Q: The target is the KH type-2 domain of the GTPase Era from Bradyrhizobium sp.

Target sequence: LHQELPYQSTVETDSWTERKDGSIRIEQTIFVERDSQRKIVLGKGGATIKSIGAQSRKEIAEITGVPVHLFLFVKVRE

Starting minibinder: MSNREKLEAFRERHKRRAEAVQRRINSLIRQGIEDSDIMAQLKEARRILDYLKVFIDALTILIRQAKEAEAAAAQ

Predicted complex (target, then binder):
């Protein structure tokens, strides 16, 4: 019970690269404490999560002039 | 506004959203995680918070790149 939630998570950026077409690729890892938490993070997102992703990619592209592609990994820190 | 300033403003908006989500998480915990409806809401709020952290971190990287570009241009 206690071990599922609440939990702490951290985000670390593993790499970023500029592609030939000028777009930016960013690889990031979310670290969680237990595998049950990893499953929560990887669970199906709702409309709010989809909206945050779409808005963020759109606004970043408008500001920078290039698309940003995010690749997300979720790992257990141990 | 410069690209750096626009990115900083956008990151601040996501930070404010993350703070509000964290307050909601804290409130849900106080209501009791034994309740299955509360637990479901907590899981969704946690996913939202983690996703906001992803974009806050991405914006932080982009802001750093923009600052470096400004410094290079200034000589």
């Amino acid at each position: 019970l206690h071990q599922e939630l609440p939990y702490q998570s951290t985000v670390e950026t593993d790499s970023w690269t500029e592609r030939k077409d000028g777009s930016i690729r960013i690889e990031q890892t979310i670290f969680v404490e237990r595998d049950s938490q990893r499953k929560i993070v990887l669970g199906k997102g709702g409309a709010t999560i989809k909206s945050i992703g779409a808005q963020s990619r759109k606004e970043i592209a408008e500001i920078t002039g290039v698309p940003v592609h995010l690749f997300l990994f979720v790992k257990v820190r141990e | 506004m410069s690209n750096r300033e626009k990115l900083e403003a956008f990151r601040e908006r996501h930070k404010r959203r993350a703070e509000a989500v964290q307050r909601r998480i804290n409130s849900l915990i106080r209501q009791g995680i034994e309740d299955s409806d509360i637990m479901a809401q907590l899981k969704e709020a946690r996913r939202i918070l983690d996703y906001l952290k992803v974009f806050i971190d991405a914006l932080t990287i982009l802001i750093r790149q923009a600052k470096e570009a400004e410094a290079a241009a200034a000589q």

A: All structures and binding outcomes here are predictions, with no experimental measurements behind them.

Q: Binder R46, in helix 2, lies against target Y7 and hydrogen-bonds to its backbone and to target S9. How does predicted affinity change with R46I?

A: Predicted affinity falls sharply, and the mutant has no reliable bound pose. Isoleucine's side chain cannot form those hydrogen bonds, which may matter in this setting. The starting design remains the template.

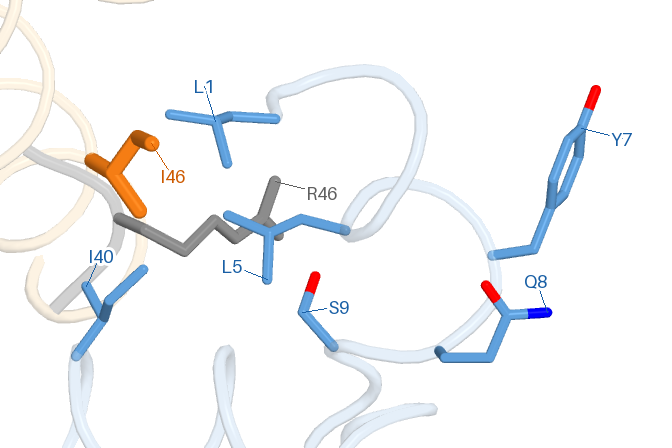
Binder R46I near target Y7, S9 and I40, with the old side chain gray, the new one orange and target residues blue. These views use one predicted model apiece and draw its polar contacts as dashes; the text follows the consensus of the predictions, so the two can differ.

Q: Binder R17, in helix 1, touches target I52. Does R17E improve recognition?

A: No, predicted recognition worsens. E17 makes no lasting target contact, and binder D50 loses touch with target I30. Glutamate is probably too short and polar to cover I52 as arginine's long stem does.

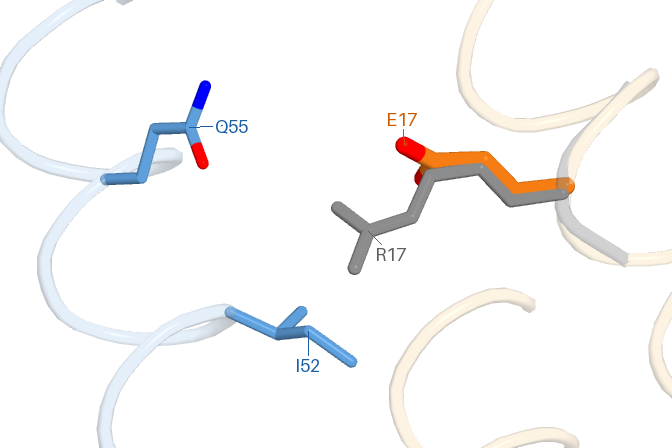
Binder R17E with target I52 and Q55.

Q: Binder Q65, in helix 2, rests on target W16. Gain, loss or no change from Q65W?

A: A large predicted loss, with no convincing placement on the target. Aromatic rings can stack, but another tryptophan may not fit here.

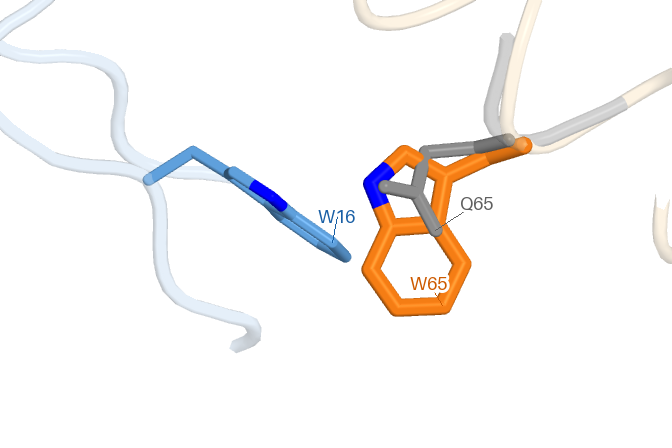
Binder Q65W, overlaid on the template's pose, beside target W16.

Q: Binder L7, in helix 1, contacts target I63. What would you anticipate from L7V?

A: A steep decline in predicted binding. No dependable complex emerges, perhaps because valine has less reach toward target I63 and favors helices less than leucine does.

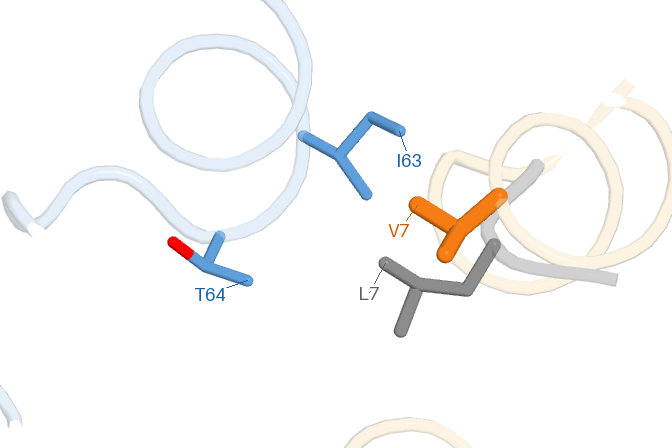
Binder L7V, overlaid on the template's pose, near target I63 and T64.

Q: Binder F10, in helix 1, sits against S56, E59 and I60 on a target helix. Briefly, how does F10M change binding?

A: It boosts predicted binding, and this mutant becomes the template. M10 keeps the same partners, while binder F55 gains target R57 and I60, and binder D57 loses its hydrogen bond to target Q28. Flexible methionine may let nearby side chains settle more closely.

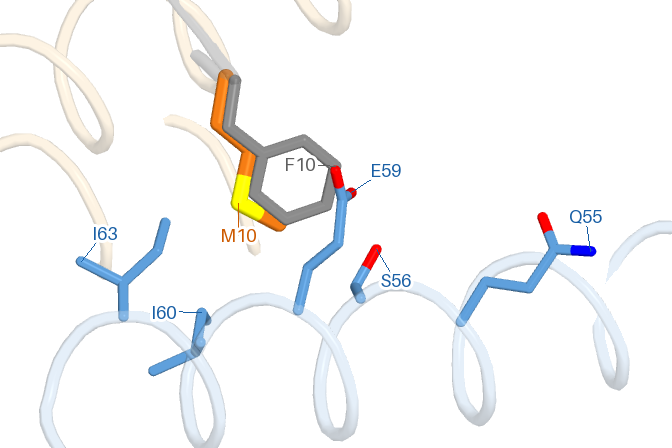
Binder F10M among target S56, E59 and I60.

Q: In this template, binder R46 leans on target Y7 and hydrogen-bonds to it and to target S9. Should an R46I mutant bind worse than the template?

A: No, it is predicted to bind better, so the template now carries F10M and R46I. I46 nestles against target Y7 and I40. Binder L49 and D50 gain packing against target Y7, and binder R47 against target K44, while binder M39 and L42 leave target L5. The same replacement is very unfavorable before F10M, so that change may shift the fit enough for nonpolar packing to replace the hydrogen bonds.

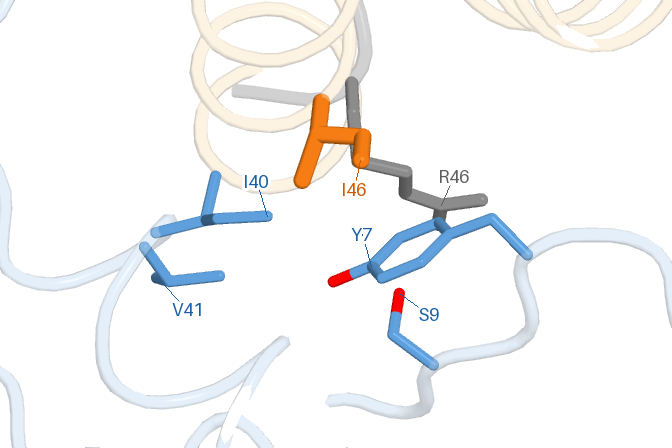
Binder R46I with target Y7, S9, I40 and V41.

Q: Binder V54, in helix 2, touches target strand residues V11, I30 and L72, and its backbone hydrogen-bonds to target Q28. What happens to predicted affinity with V54T?

A: It drops steeply, leaving no trustworthy pose. Threonine is about valine's size, so the likely cost is burying a hydroxyl in a hydrophobic patch.

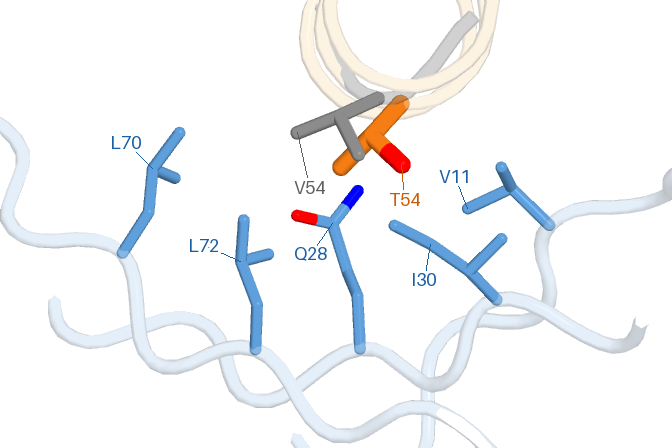
Binder V54T, overlaid on the template's pose, with target V11, Q28, I30 and L72.

Q: Binder K6, in helix 1, lies along target I63. Does K6F confer better recognition?

A: No, predicted recognition is far worse, and the bound arrangement is uncertain. Lysine's flexible stem can cover a nonpolar surface while its charge stays in water, and a rigid ring may not fit the same space.

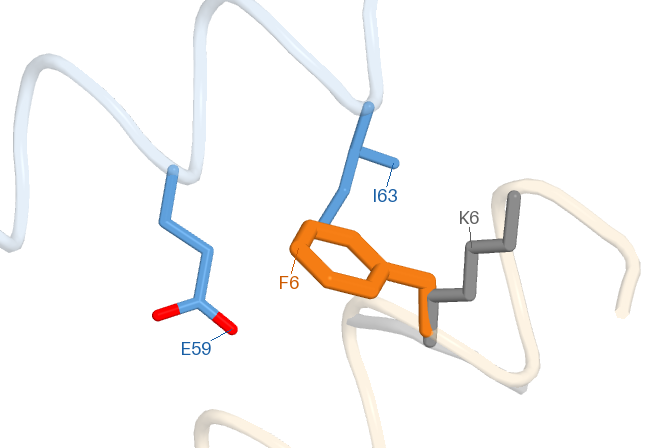
Binder K6F, overlaid on the template's pose, near target E59 and I63.

Q: Binder Q65 still contacts target W16. Is Q65V a gain, a loss or no change?

A: A large predicted loss, without a credible docked structure. Both a bulky and a small hydrophobic replacement fare badly, suggesting that glutamine's length, flexibility or polarity suits this spot.

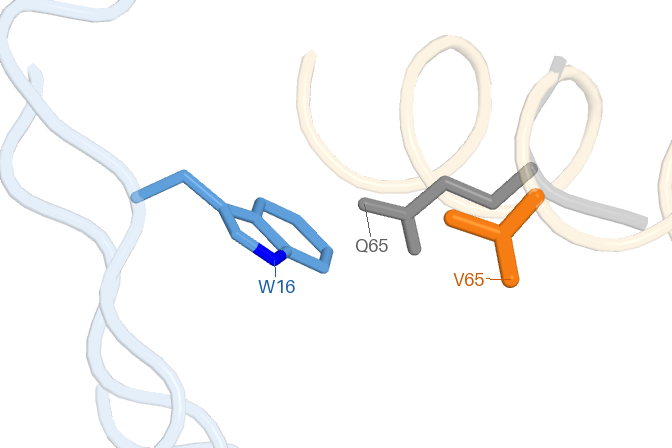
Binder Q65V, overlaid on the template's pose, beside target W16.

Q: Binder I46 touches target Y7 and I40. What would you expect from I46M?

A: Essentially no change in predicted binding. M46 keeps both partners and adds target Q37, while binder I25 reaches target Y7. Either hydrophobic side chain seems adequate, and the template keeps I46.

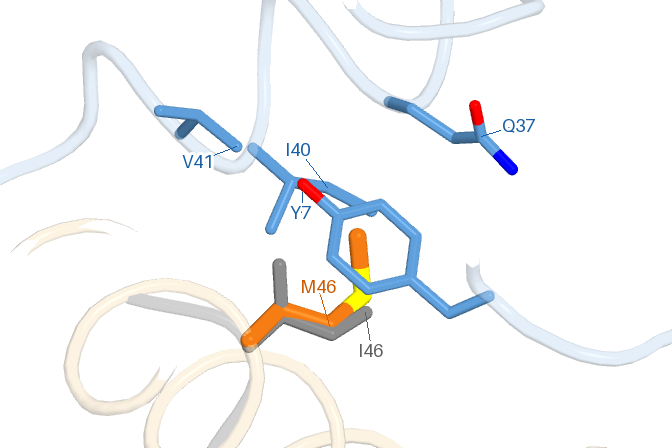
Binder I46M with target Y7, Q37 and I40.

Q: Binder N3, early in helix 1, touches target I63 and hydrogen-bonds to its backbone. What does N3S do?

A: It leaves predicted binding about as it is. S3 keeps the hydrogen bond but loses the packing, which apparently contributes little. The template retains N3.

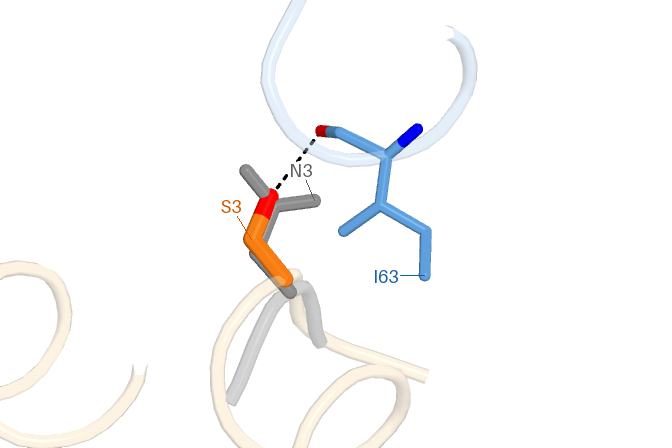
Binder N3S beside target I63.

Q: Binder D50, in helix 2, hydrogen-bonds to target loop residues Y7 and S9 and contacts target Y7 and I30. Should D50Y bind worse than the template?

A: Yes, it is predicted to be worse. Y50 keeps a hydrogen bond to target S9 and presses on target S9, I30 and V41, but loses Y7. The binder shifts: its N3 and K6 leave target I63, its M10 reaches that residue, and its R47 gains target T48 and S51. The larger ring probably forces a less favorable fit.

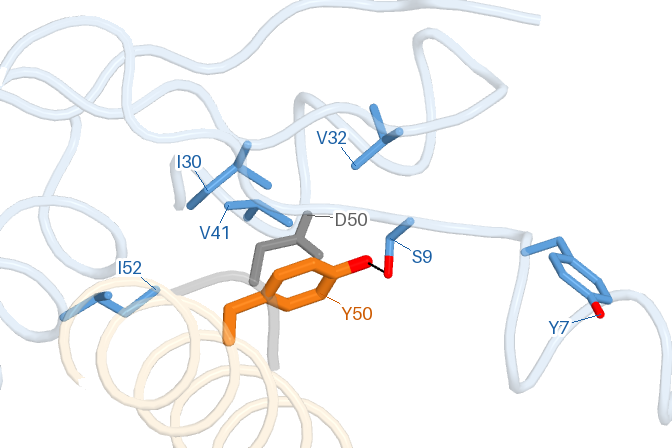
Binder D50Y with target Y7, S9, I30 and V41.

Q: Binder R47, in helix 2, hydrogen-bonds to the backbone of target I40 and K44 and touches target G43, K44 and I49. Describe the change in predicted affinity from R47E.

A: Predicted affinity falls. E47 retains only target I49. Binder E44 loses a hydrogen bond to target G46, and binder L52 and F55 leave target I52, although binder I48 gains it. Glutamate cannot donate hydrogen bonds to backbone carbonyls as arginine can, which likely explains the decline.

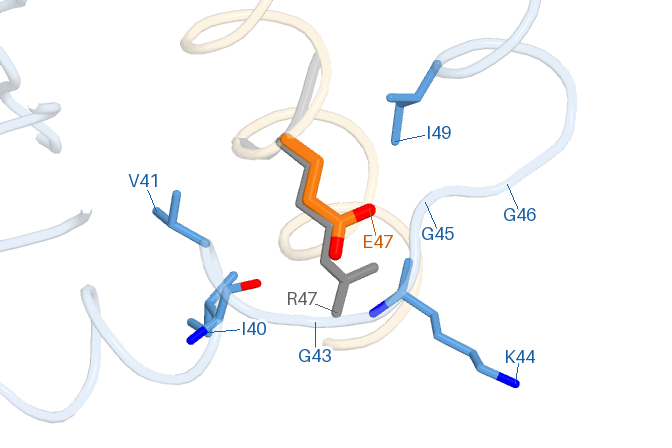
Binder R47E near target I40, G43, K44 and I49.

Q: Returning to binder D50, with its hydrogen bonds to target Y7 and S9, does D50L improve recognition?

A: No, predicted recognition worsens. L50 loses those bonds and meets target V41 and I52 instead. The binder again shifts, taking its N3 and K6 off target I63. Together with D50Y, this suggests that the position favors a compact polar group able to engage both loop residues.

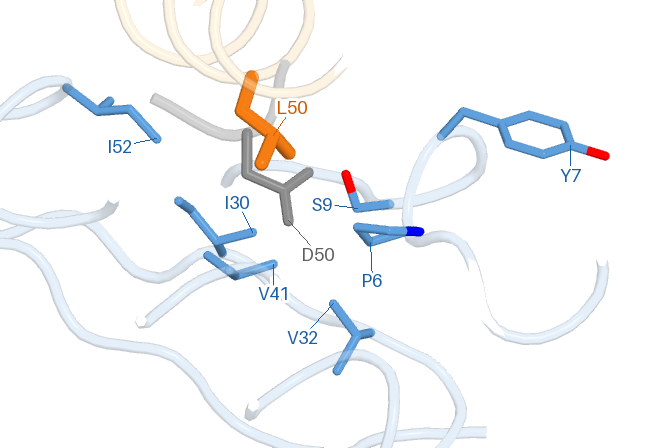
Binder D50L with target Y7, S9, V41 and I52.

Q: Binder F55, in helix 2, contacts target I52, G53, S56, R57, I60 and L70. Gain, loss or no change from F55V?

A: A predicted gain, and F55V joins the template. V55 touches only target S56 and E59, and the binder repositions. Binder M10 reaches target I63, binder H14 hydrogen-bonds to target E59, and binder I29 meets target P6. Removing the ring may let the helices seat better overall. Binder N3 and K6 leave target I63 here too, so that loss alone does not decide the outcome.

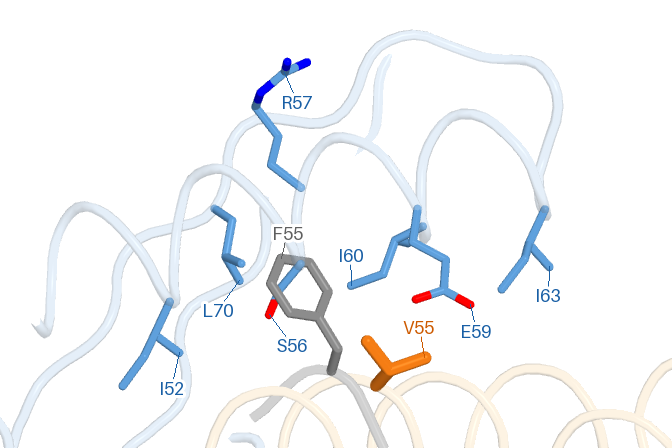
Binder F55V among target I52, S56, E59, I60 and L70.

Q: Binder L59, in helix 2, now rests on target I63. What outcome would you anticipate from L59I?

A: Essentially no change in modelled binding. I59 keeps that contact, so the site seems to accept either branching pattern. L59 stays in the template.

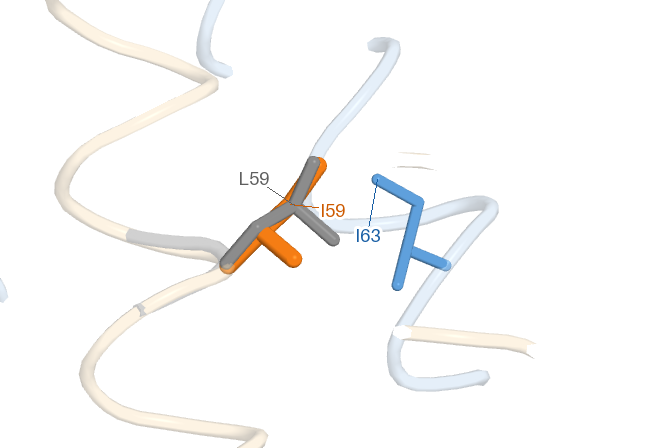
Binder L59I beside target I63.

Q: Binder D57, in helix 2, touches target V11 and hydrogen-bonds to the backbone and side chain of target T13. Briefly, how does D57I change binding?

A: It severely erodes predicted binding, and no well-defined complex results. Isoleucine cannot supply those hydrogen bonds, which probably hold the helix against the target strand.

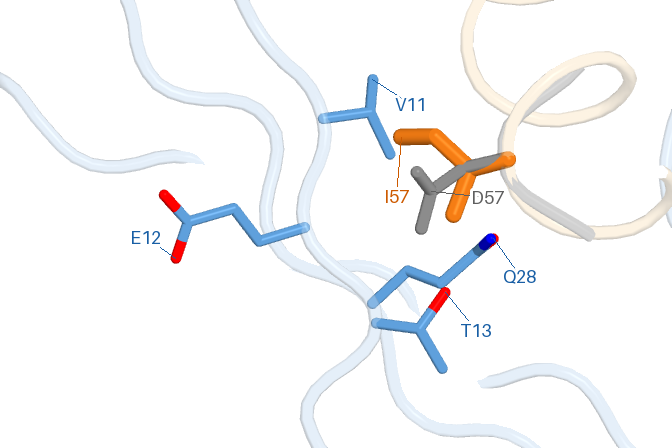
Binder D57I, overlaid on the template's pose, with target V11, T13 and Q28.

Q: Binder E34 sits in a loop and has no persistent target contact. Should E34S bind worse than the template?

A: No, it is predicted to bind about the same. S34 makes no stable contact either, which probably explains the tolerance. The template keeps E34.

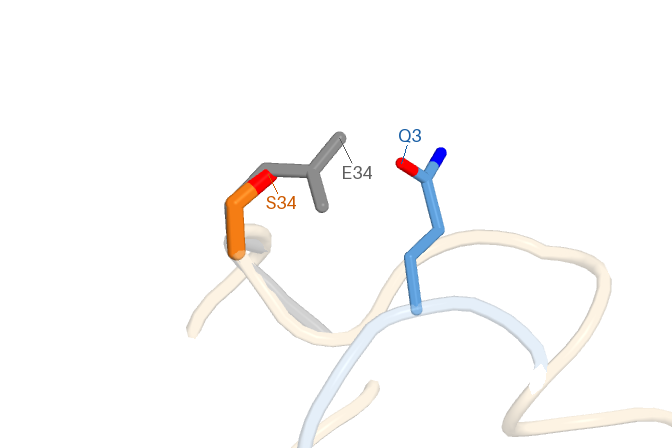
Binder E34S with target Q3.

Q: Which design is best overall?

A: The one carrying F10M, R46I and F55V. It has a confidently modelled interface and is predicted to bind far better than the start.

Its sequence: MSNREKLEAMRERHKRRAEAVQRRINSLIRQGIEDSDIMAQLKEAIRILDYLKVVIDALTILIRQAKEAEAAAAQ

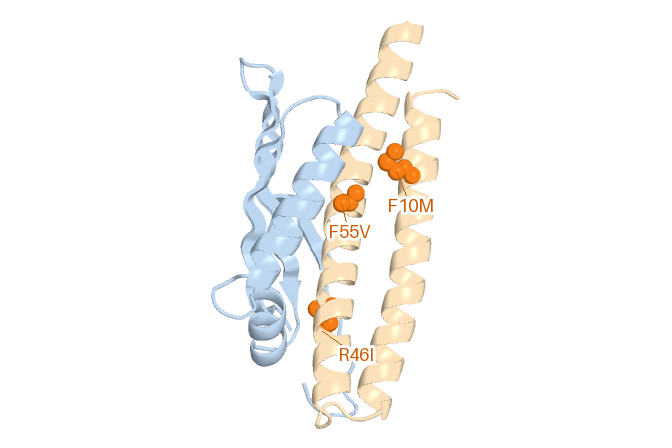
The whole final complex, with the target pale blue, the binder pale orange and side chains that differ from the start as orange spheres.

Q: What does this target want from a binder?

A: The predictions favor an interface carried mostly by helix 2, mixing hydrophobic packing with polar anchors. For packing, they favor isoleucine or methionine at binder position 46 against target Y7 and I40, valine at 54 against the target strands, valine over phenylalanine at 55, and leucine or isoleucine at 59 against target I63. In helix 1, they prefer methionine at 10, and R46I helps only once it is present.

Among polar residues, they favor binder D50 for target Y7 and S9, binder D57 for target T13, and binder R47, which in the final pose hydrogen-bonds to target S51 and Q55. Binder positions 3 and 34 tolerate serine.

The predictions argue against threonine at binder position 54, leucine or tyrosine at 50, isoleucine at 57, and glutamate at 17 or 47. They also disfavor K6F, L7V, Q65W and Q65V, though those results precede the shift that comes with F55V. Extra bulk or hydrophobicity is no dependable route to better predicted binding, and each replacement needs judging in the template that will carry it.